User: The target is a DUF2087 domain-containing protein from Streptomycetaceae.

Target sequence: MSENAATGPRAVTALFPRGRLTAIPRKTARREQVLVHLSETLFERDRDYSEREVNEALLTVHDDFSALRRHLVIGGHLSRTRDGSSYRRGK

Starting nanobody: QVQLVESGGGLVQAGGSLRLSCAASGFTVSDNSMHWYRQAPGKEREWVAAILGSGSRTHYADSVKGRFTISRDNAKNTVYLQMNSLKPEDTAVYYCNVHIFLSPDTVESYWGQGTQVTVSS

Folding the sequences together gives this model.
């Protein structure tokens, strides 16, 4: 996590006590902050990832990696192939 | 039977270095995400670093980035944490942890017993 991410009203790192996310925020705006942060810190642009690689990276921050993965895809932060064999940064 | 045994802890002065080892059995370290956590007295356990099974990608908590390096030796089935520029704030019991996928969406976690690191000023 770089110090450049601390430009918002509250640093996004406050959502990761002890380095991990305790719960996926229910409020859409707060959840979007988390998803942007995760996409920027865990995944490089212009690189393909297997589903296993995505899950492994998300496990570093939260136990329910499947839920995070679904949110990242639905929100467009990650895109994936139809069969789920490959993921990459979205847009 | 999954087992993780940490070693290499000790007393070191601030600014010093230590290398922790985590010897694994019952699974292959190169196939699984391996993690280091630490727990200071009276505090909750915090995540420190990870080395992913796929592609050997590494991730670090902000508090240790640039000072700690996680690595592994597949021939010895062992994961390491090289800790440089140690600070008194790094004083903790350090735990090795593995997440083993039982299915695409189900993971089981295993922990070692920990090794004490004490950094004096």
């Amino acid at each position: 996590m770089s110090e450049n991410a601390a430009t918002g009203p509250r640093a996004v790192t406050a959502l990761f006590p002890r380095g991990r996310l305790t719960a996926i925020p229910r409020k859409t705006a707060r959840r979007e902050q988390v998803l942007v942060h995760l996409s920027e810190t865990l995944f490089e642009r212009d690189r393909d990832y297997s589903e296993r690689e995505v899950n492994e990276a998300l496990l570093t921050v939260h136990d329910d990696f499947s839920a995070l993965r679904r949110h990242l895809v639905i929100g467009g932060h990650l895109s994936r192939t139809r069969d789920g064999s490959s993921y990459r940064r979205g847009k | 039977q999954v087992q993780l045994v940490e070693s290499g802890g000790g007393l070191v002065q601030a600014g010093g270095s230590l290398r922790l080892s985590c010897a694994a059995s019952g699974f292959t370290v190169s196939d699984n995400s391996m993690h280091w956590y630490r727990q200071a007295p009276g505090k909750e356990r915090e995540w420190v670093a990870a080395i992913l099974g796929s592609g050997s990608r590494t991730h670090y908590a902000d508090s240790v980035k640039g000072r700690f390096t996680i690595s592994r030796d597949n021939a010895k089935n062992t994961v390491y944490l090289q800790m440089n520029s140690l600070k008194p704030e790094d004083t903790a019991v350090y735990y090795c942890n593995v997440h083993i996928f039982l299915s695409p969406d189900t993971v089981e976690s295993y922990w070692g017993q920990g090794t004490q690191v004490t950094v004096s000023s």

Expert: All structures and binding changes here come from computational assessment of predicted interfaces, not from measurement.

User: With each chain numbered sequentially, binder R57 in CDR2 hydrogen-bonds to the backbone of target L42 and lies against target R47 and Y49. How does R57K affect the favourability of binding?

Expert: It is predicted to drop sharply, and the variant cannot be placed reliably on the target. Lysine keeps the charge, so arginine's longer reach and flat, hydrogen-bonding tip are probably what matter.

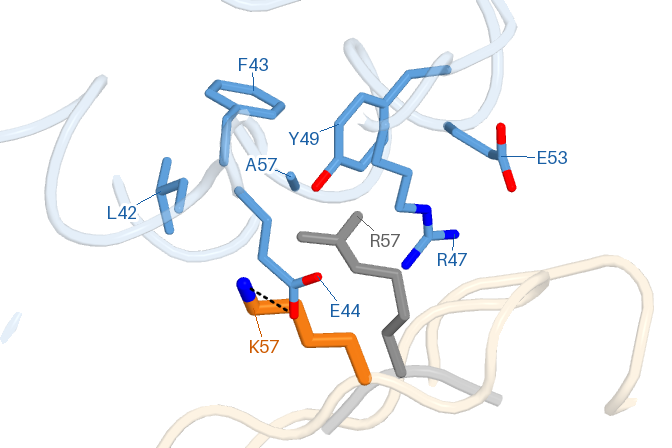
R57K near target L42, R47 and Y49, with the old side chain gray, the new one orange and target residues blue. These views use one predicted model apiece and draw its polar contacts as dashes; the discussion ignores those that don't recur across predictions.

User: In CDR2, L52 rests on target E56 and A57, and the G53 backbone bonds to that glutamate. Would L52I with G53K be an upgrade?

Expert: No, a large predicted downgrade, with no dependable pose. Isoleucine branches closer to the backbone and lysine lacks glycine's flexibility, so either could distort the loop.

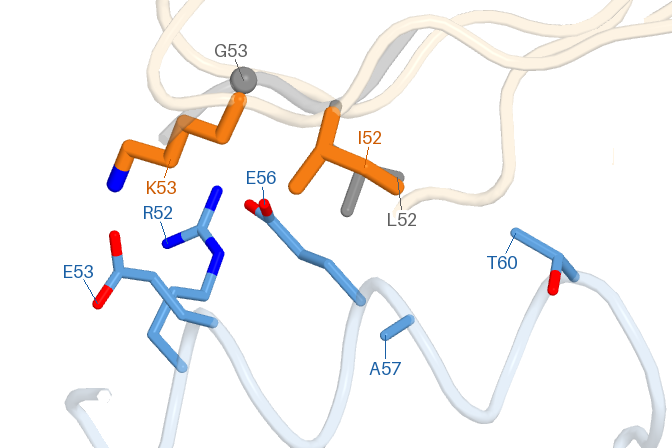
L52I and G53K overlaid on the parent's pose, near target E56 and A57.

User: S33 in CDR1 grazes target E56, while D105 in CDR3 hydrogen-bonds to target S66 and forms a salt bridge with target R69. Is the S33H, D105L variant a poorer binder than the parent?

Expert: Yes, far poorer in the model, and its placement is uncertain. Leucine cannot form the salt bridge, though the bulkier histidine may also contribute.

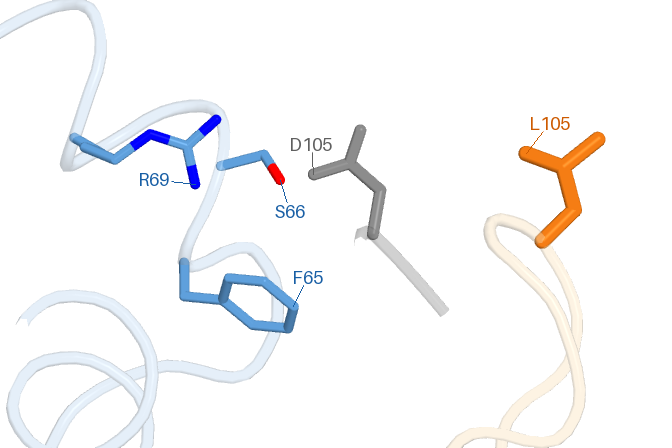
D105L overlaid on the parent's pose, near target F65, S66 and R69.

User: L52K and R57W replace the CDR2 side chains lying against target E56 and Y49, respectively. Should this variant keep, gain or lose binding?

Expert: It is expected to lose a great deal, and no clear binding mode emerges. Although the nearby target surface is acidic, lysine may pack less well than leucine, and tryptophan may not reproduce arginine's hydrogen bonding.

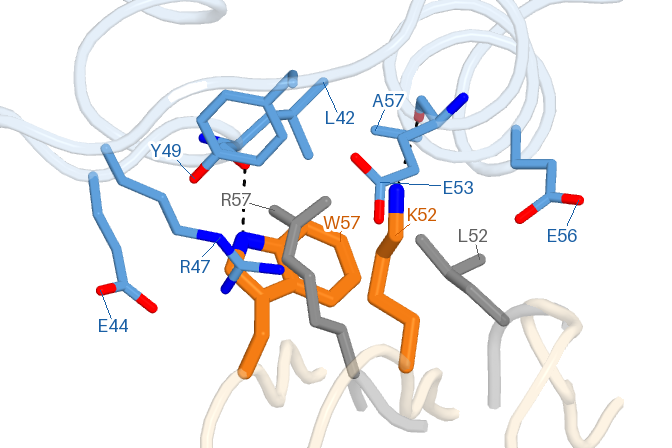
R57W and L52K near target R47, Y49, E56 and A57.

User: The backbone of D31 in CDR1 bonds to target R52. Could D31E, together with L52F at the contact with target E56 and A57, weaken the interaction?

Expert: Yes, it is predicted to weaken greatly, leaving no trustworthy contacts. A backbone bond could survive the change to glutamate, so I suspect the aromatic ring, but the pair does not separate them.

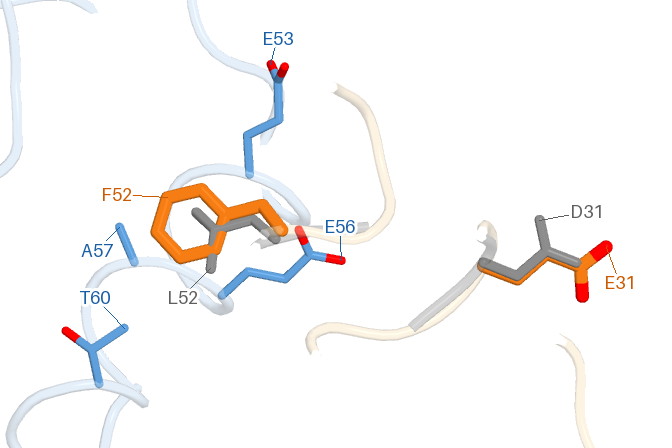
L52F and D31E overlaid on the parent's pose, with target E53, E56 and A57.

User: H35 in CDR1 touches target T60, and binder D105 engages target S66 and R69. Do H35L and D105P make a weaker binder?

Expert: Yes, weaker by prediction, with an unresolved pose. Proline removes the charge and constrains CDR3, while leucine removes a polar ring. Either could be responsible.

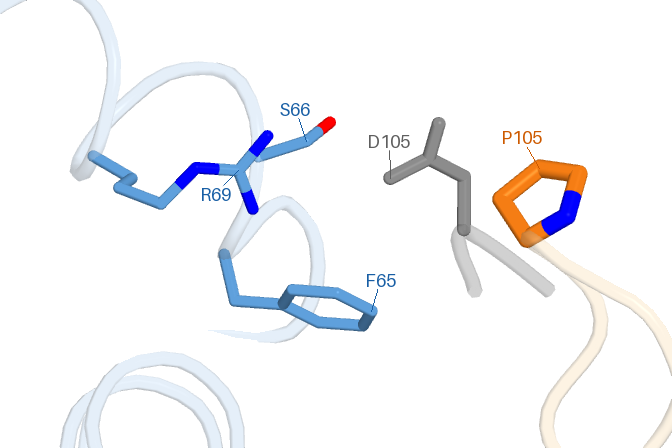
D105P near target F65, S66 and R69.

User: What does L52Y alone, replacing the leucine against target E56 and A57, do to the favourability of binding?

Expert: The computed favourability falls steeply, and the docking is unreliable. This single mutation suggests that a large aromatic side chain suits the site less well than leucine.

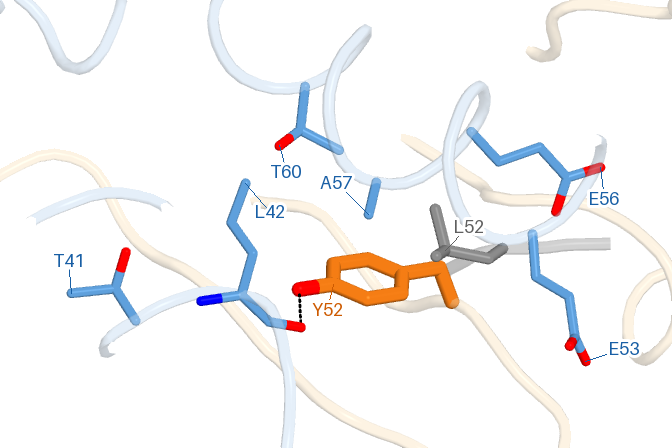
L52Y near target E56, A57 and T60.

User: Suppose D31Y, at the backbone bond to target R52, accompanies L52F, beside target E56 and A57. Is that an upgrade?

Expert: No, the model gives a severe downgrade and no settled complex. Both variants containing L52F fare badly, which fits the tyrosine result, although neither isolates phenylalanine.

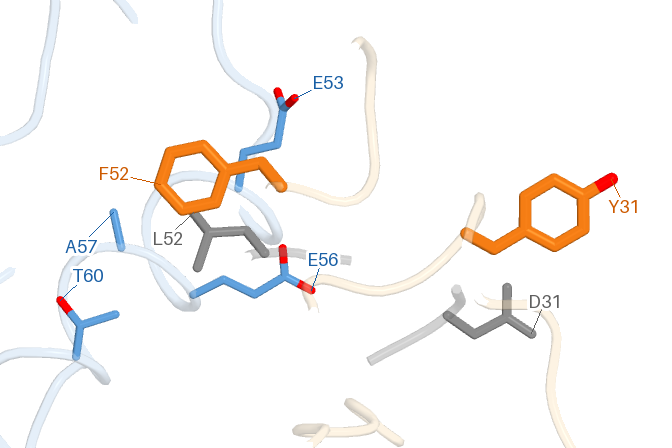
L52F and D31Y with target E53, E56 and A57.

User: F101 in CDR3 nestles among target R52, N55, E56, L59 and F65, and binder D105 pairs with target R69. Is the F101Q, D105N variant a poorer binder?

Expert: Yes, it is predicted to be much poorer, with no convincing pose. It gives up both a broadly packed ring and a charge pair, and either loss could be costly.

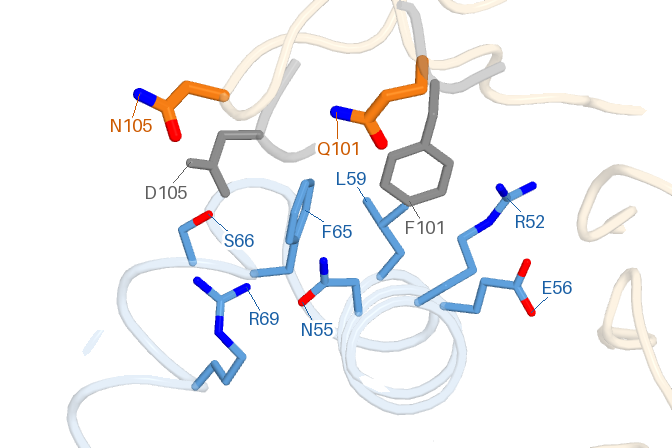
F101Q and D105N overlaid on the parent's pose, near target L59, F65 and R69.

User: L52D puts an acid where leucine meets target E56 and A57. Is binding expected to hold, rise or fall?

Expert: It is expected to fall a long way, and the new contacts are undetermined. Aspartate probably sacrifices nonpolar packing while bringing negative charge close to target E56.

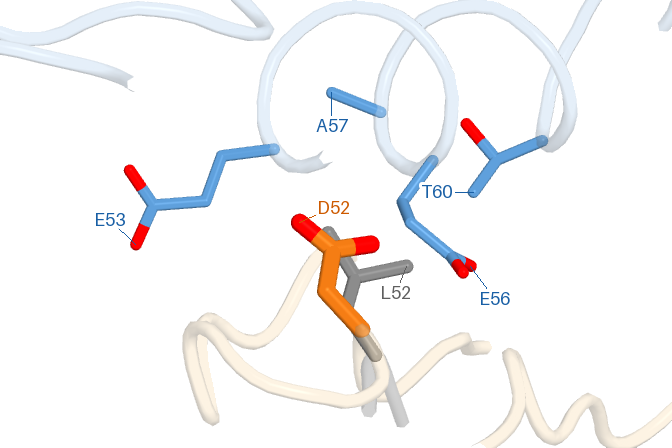
L52D near target E53, E56 and A57.

User: N32 in CDR1 only brushes target R52, as A50 in CDR2 does target T60. Could N32P with A50G weaken the interaction?

Expert: Yes, the predicted weakening is large, and the binder finds no reliable position. Such slight contacts do not explain this. Proline and glycine may instead alter the loops' shapes.

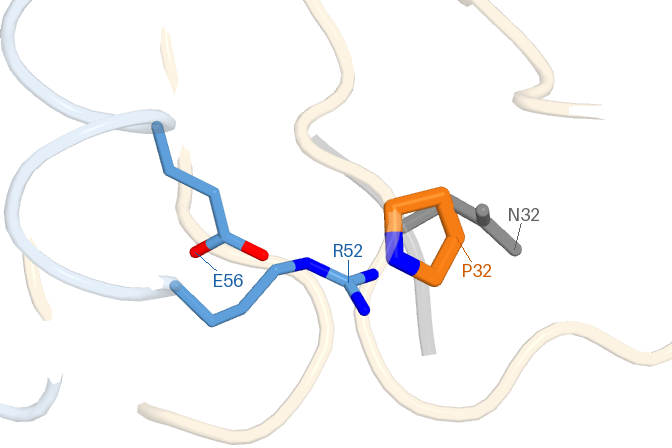
N32P overlaid on the parent's pose, near target R52 and E56.

User: Does N32D alone, at that same glancing contact with target R52, make a weaker binder?

Expert: Yes, a much weaker one in the model, without a credible pose. Aspartate is about the same size, so the added charge near target E56 or a lost hydrogen-bond donor may be the cause.

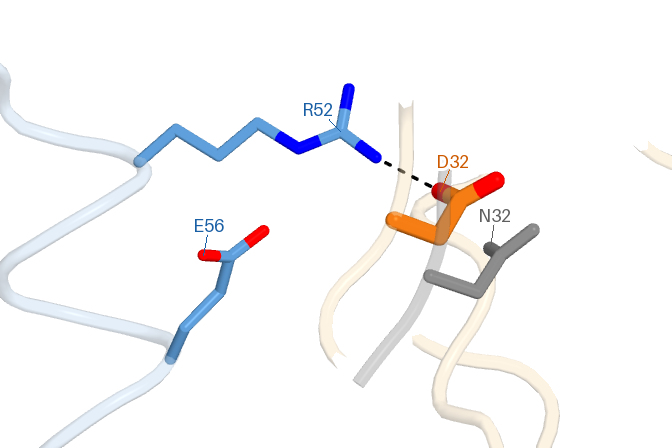
N32D near target R52 and E56.

User: S54 in CDR2 touches target E53, and binder D105 bonds to target S66 and R69. How do S54Y and D105W affect the favourability of binding?

Expert: It is predicted to go far down, with the geometry left uncertain. Two small polar residues become large aromatics, which could crowd the interface as well as remove the salt bridge.

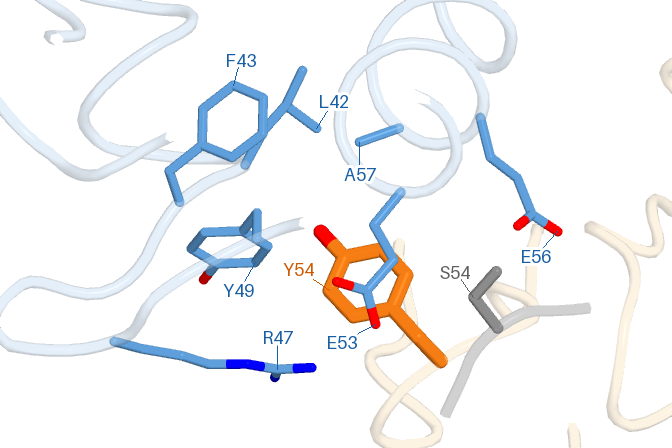
S54Y near target Y49, E53 and E56.

User: Binder L52 and S54 lie along target E53, E56 and A57. Would swapping in L52G and S54A improve binding?

Expert: No, it is a major predicted downgrade, with no well-defined arrangement. Glycine removes the packing side chain and alanine removes a hydroxyl, plausibly leaving CDR2 less grip on this helix.

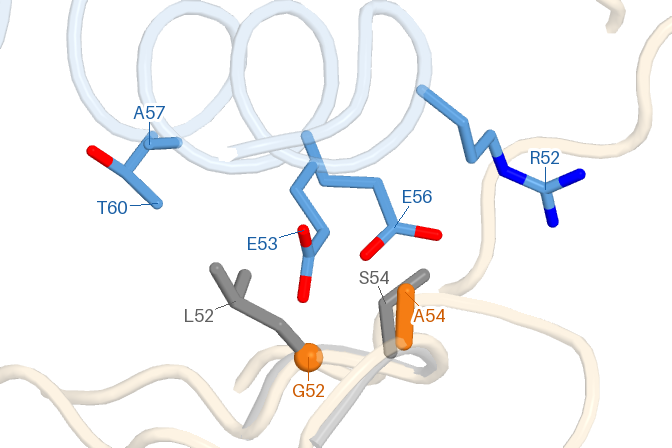
S54A and L52G overlaid on the parent's pose, near target E53, E56 and A57.

User: N32Q changes the light contact with target R52, and L52Y the packing against target E56 and A57. Is this variant poorer than the parent?

Expert: Yes, its modelled binding is far poorer and its orientation unclear. L52Y is damaging alone and could account for this, so little can be inferred about glutamine.

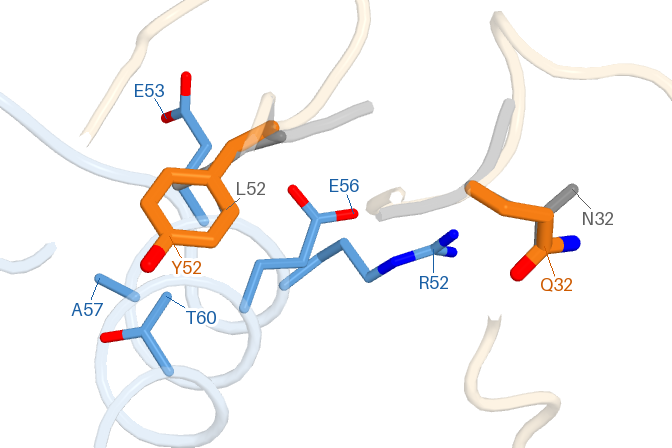
L52Y and N32Q overlaid on the parent's pose, near target R52, E56 and A57.

User: V107 in CDR3 sits against target L59 and F65. Should V107T keep, gain or lose binding?

Expert: It is predicted to gain binding and becomes the parent. Threonine keeps the contact with target F65 but not L59, and binder D105 loses its hydrogen bond to target S66. These losses do not explain the gain. Perhaps a valine-shaped side chain with a hydroxyl is better suited to nearby water.

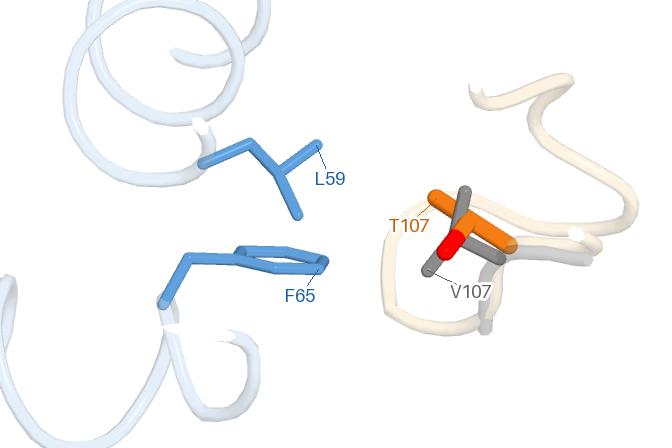
V107T near target L59 and F65.

User: In CDR1, D31 bonds through its backbone to target R52, while M34 has no consistent target contact. Could D31S with M34V weaken the interaction?

Expert: Unlikely; the model has it strengthening, and both mutations join V107T in the parent. Binder S31 keeps the backbone bond, V34 still makes no steady contact, and S33 stops touching target E56. No new contact explains the gain. Less negative charge near an acidic helix, or altered packing beneath the loop, might help, but neither mutation is isolated.

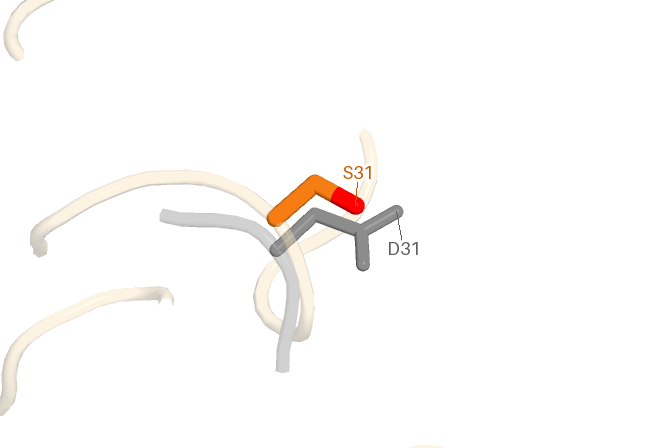
D31S in close-up.

User: Binder L52 meets target E56 and A57, and T107 in CDR3 meets target F65. Do L52K and T107M make this parent a weaker binder?

Expert: Yes, much weaker by prediction, with no secure placement. Lysine at 52 again accompanies a loss, though the longer methionine might also fit poorly.

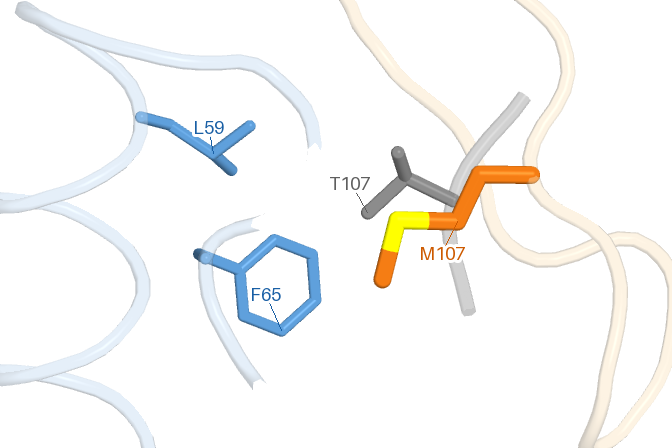
T107M overlaid on the parent's pose, near target L59 and F65.

User: The backbone of P104 in CDR3 bonds to target N55. How does P104L, combined with L52Y beside target E56 and A57, affect the favourability of binding?

Expert: The computed favourability drops greatly. Binder Y52 retains both contacts and reaches target T60, while binder L104 touches target E51 instead of bonding to N55. Elsewhere, binder Y37 and H59 lose their packing against target R20 and T60, respectively. The larger ring may shift the binder, or losing proline may loosen CDR3.

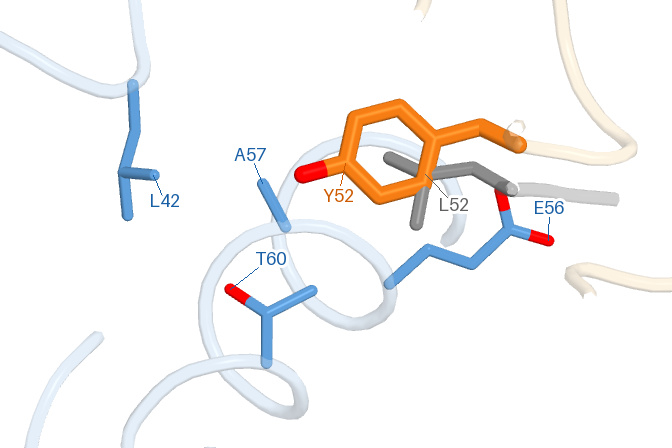
L52Y near target L42, E56, A57 and T60.

User: Which design is best overall?

Expert: The one carrying D31S, M34V and V107T. Its predicted binding is far better than the starting design's, with moderate confidence in the interface.

Final sequence: QVQLVESGGGLVQAGGSLRLSCAASGFTVSSNSVHWYRQAPGKEREWVAAILGSGSRTHYADSVKGRFTISRDNAKNTVYLQMNSLKPEDTAVYYCNVHIFLSPDTTESYWGQGTQVTVSS

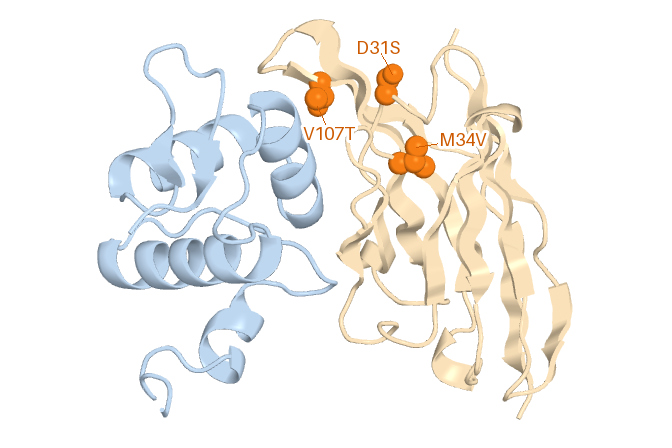
The whole complex, with the target pale blue, the binder pale orange and the side chains changed by D31S, M34V and V107T as orange spheres.

User: What does this target want from a binder?

Expert: The predictions favor leucine at binder position 52 against target E56 and A57, arginine at 57 against target Y49, and asparagine at 32. Single mutations support each choice. They also favor threonine over valine at 107, beside target F65, and serine at 31 together with valine at 34.

In CDR3, aromatic F101 packs broadly, acidic D105 pairs with target R69, and the P104 backbone bonds to target N55. In CDR2, small G53 and S54 hydrogen-bond to target E56. These look worth keeping, although they change only in paired mutations. Framework Y37, E44, E46 and W47 hold the target loop bearing R18 and R20, but remain untested.

The predictions argue against tyrosine or aspartate at binder position 52, lysine at 57 and aspartate at 32. Less directly, they discourage the other replacements tried at 52, added bulk at 53 and 54, and loss of the ring at 101 or the charge at 105.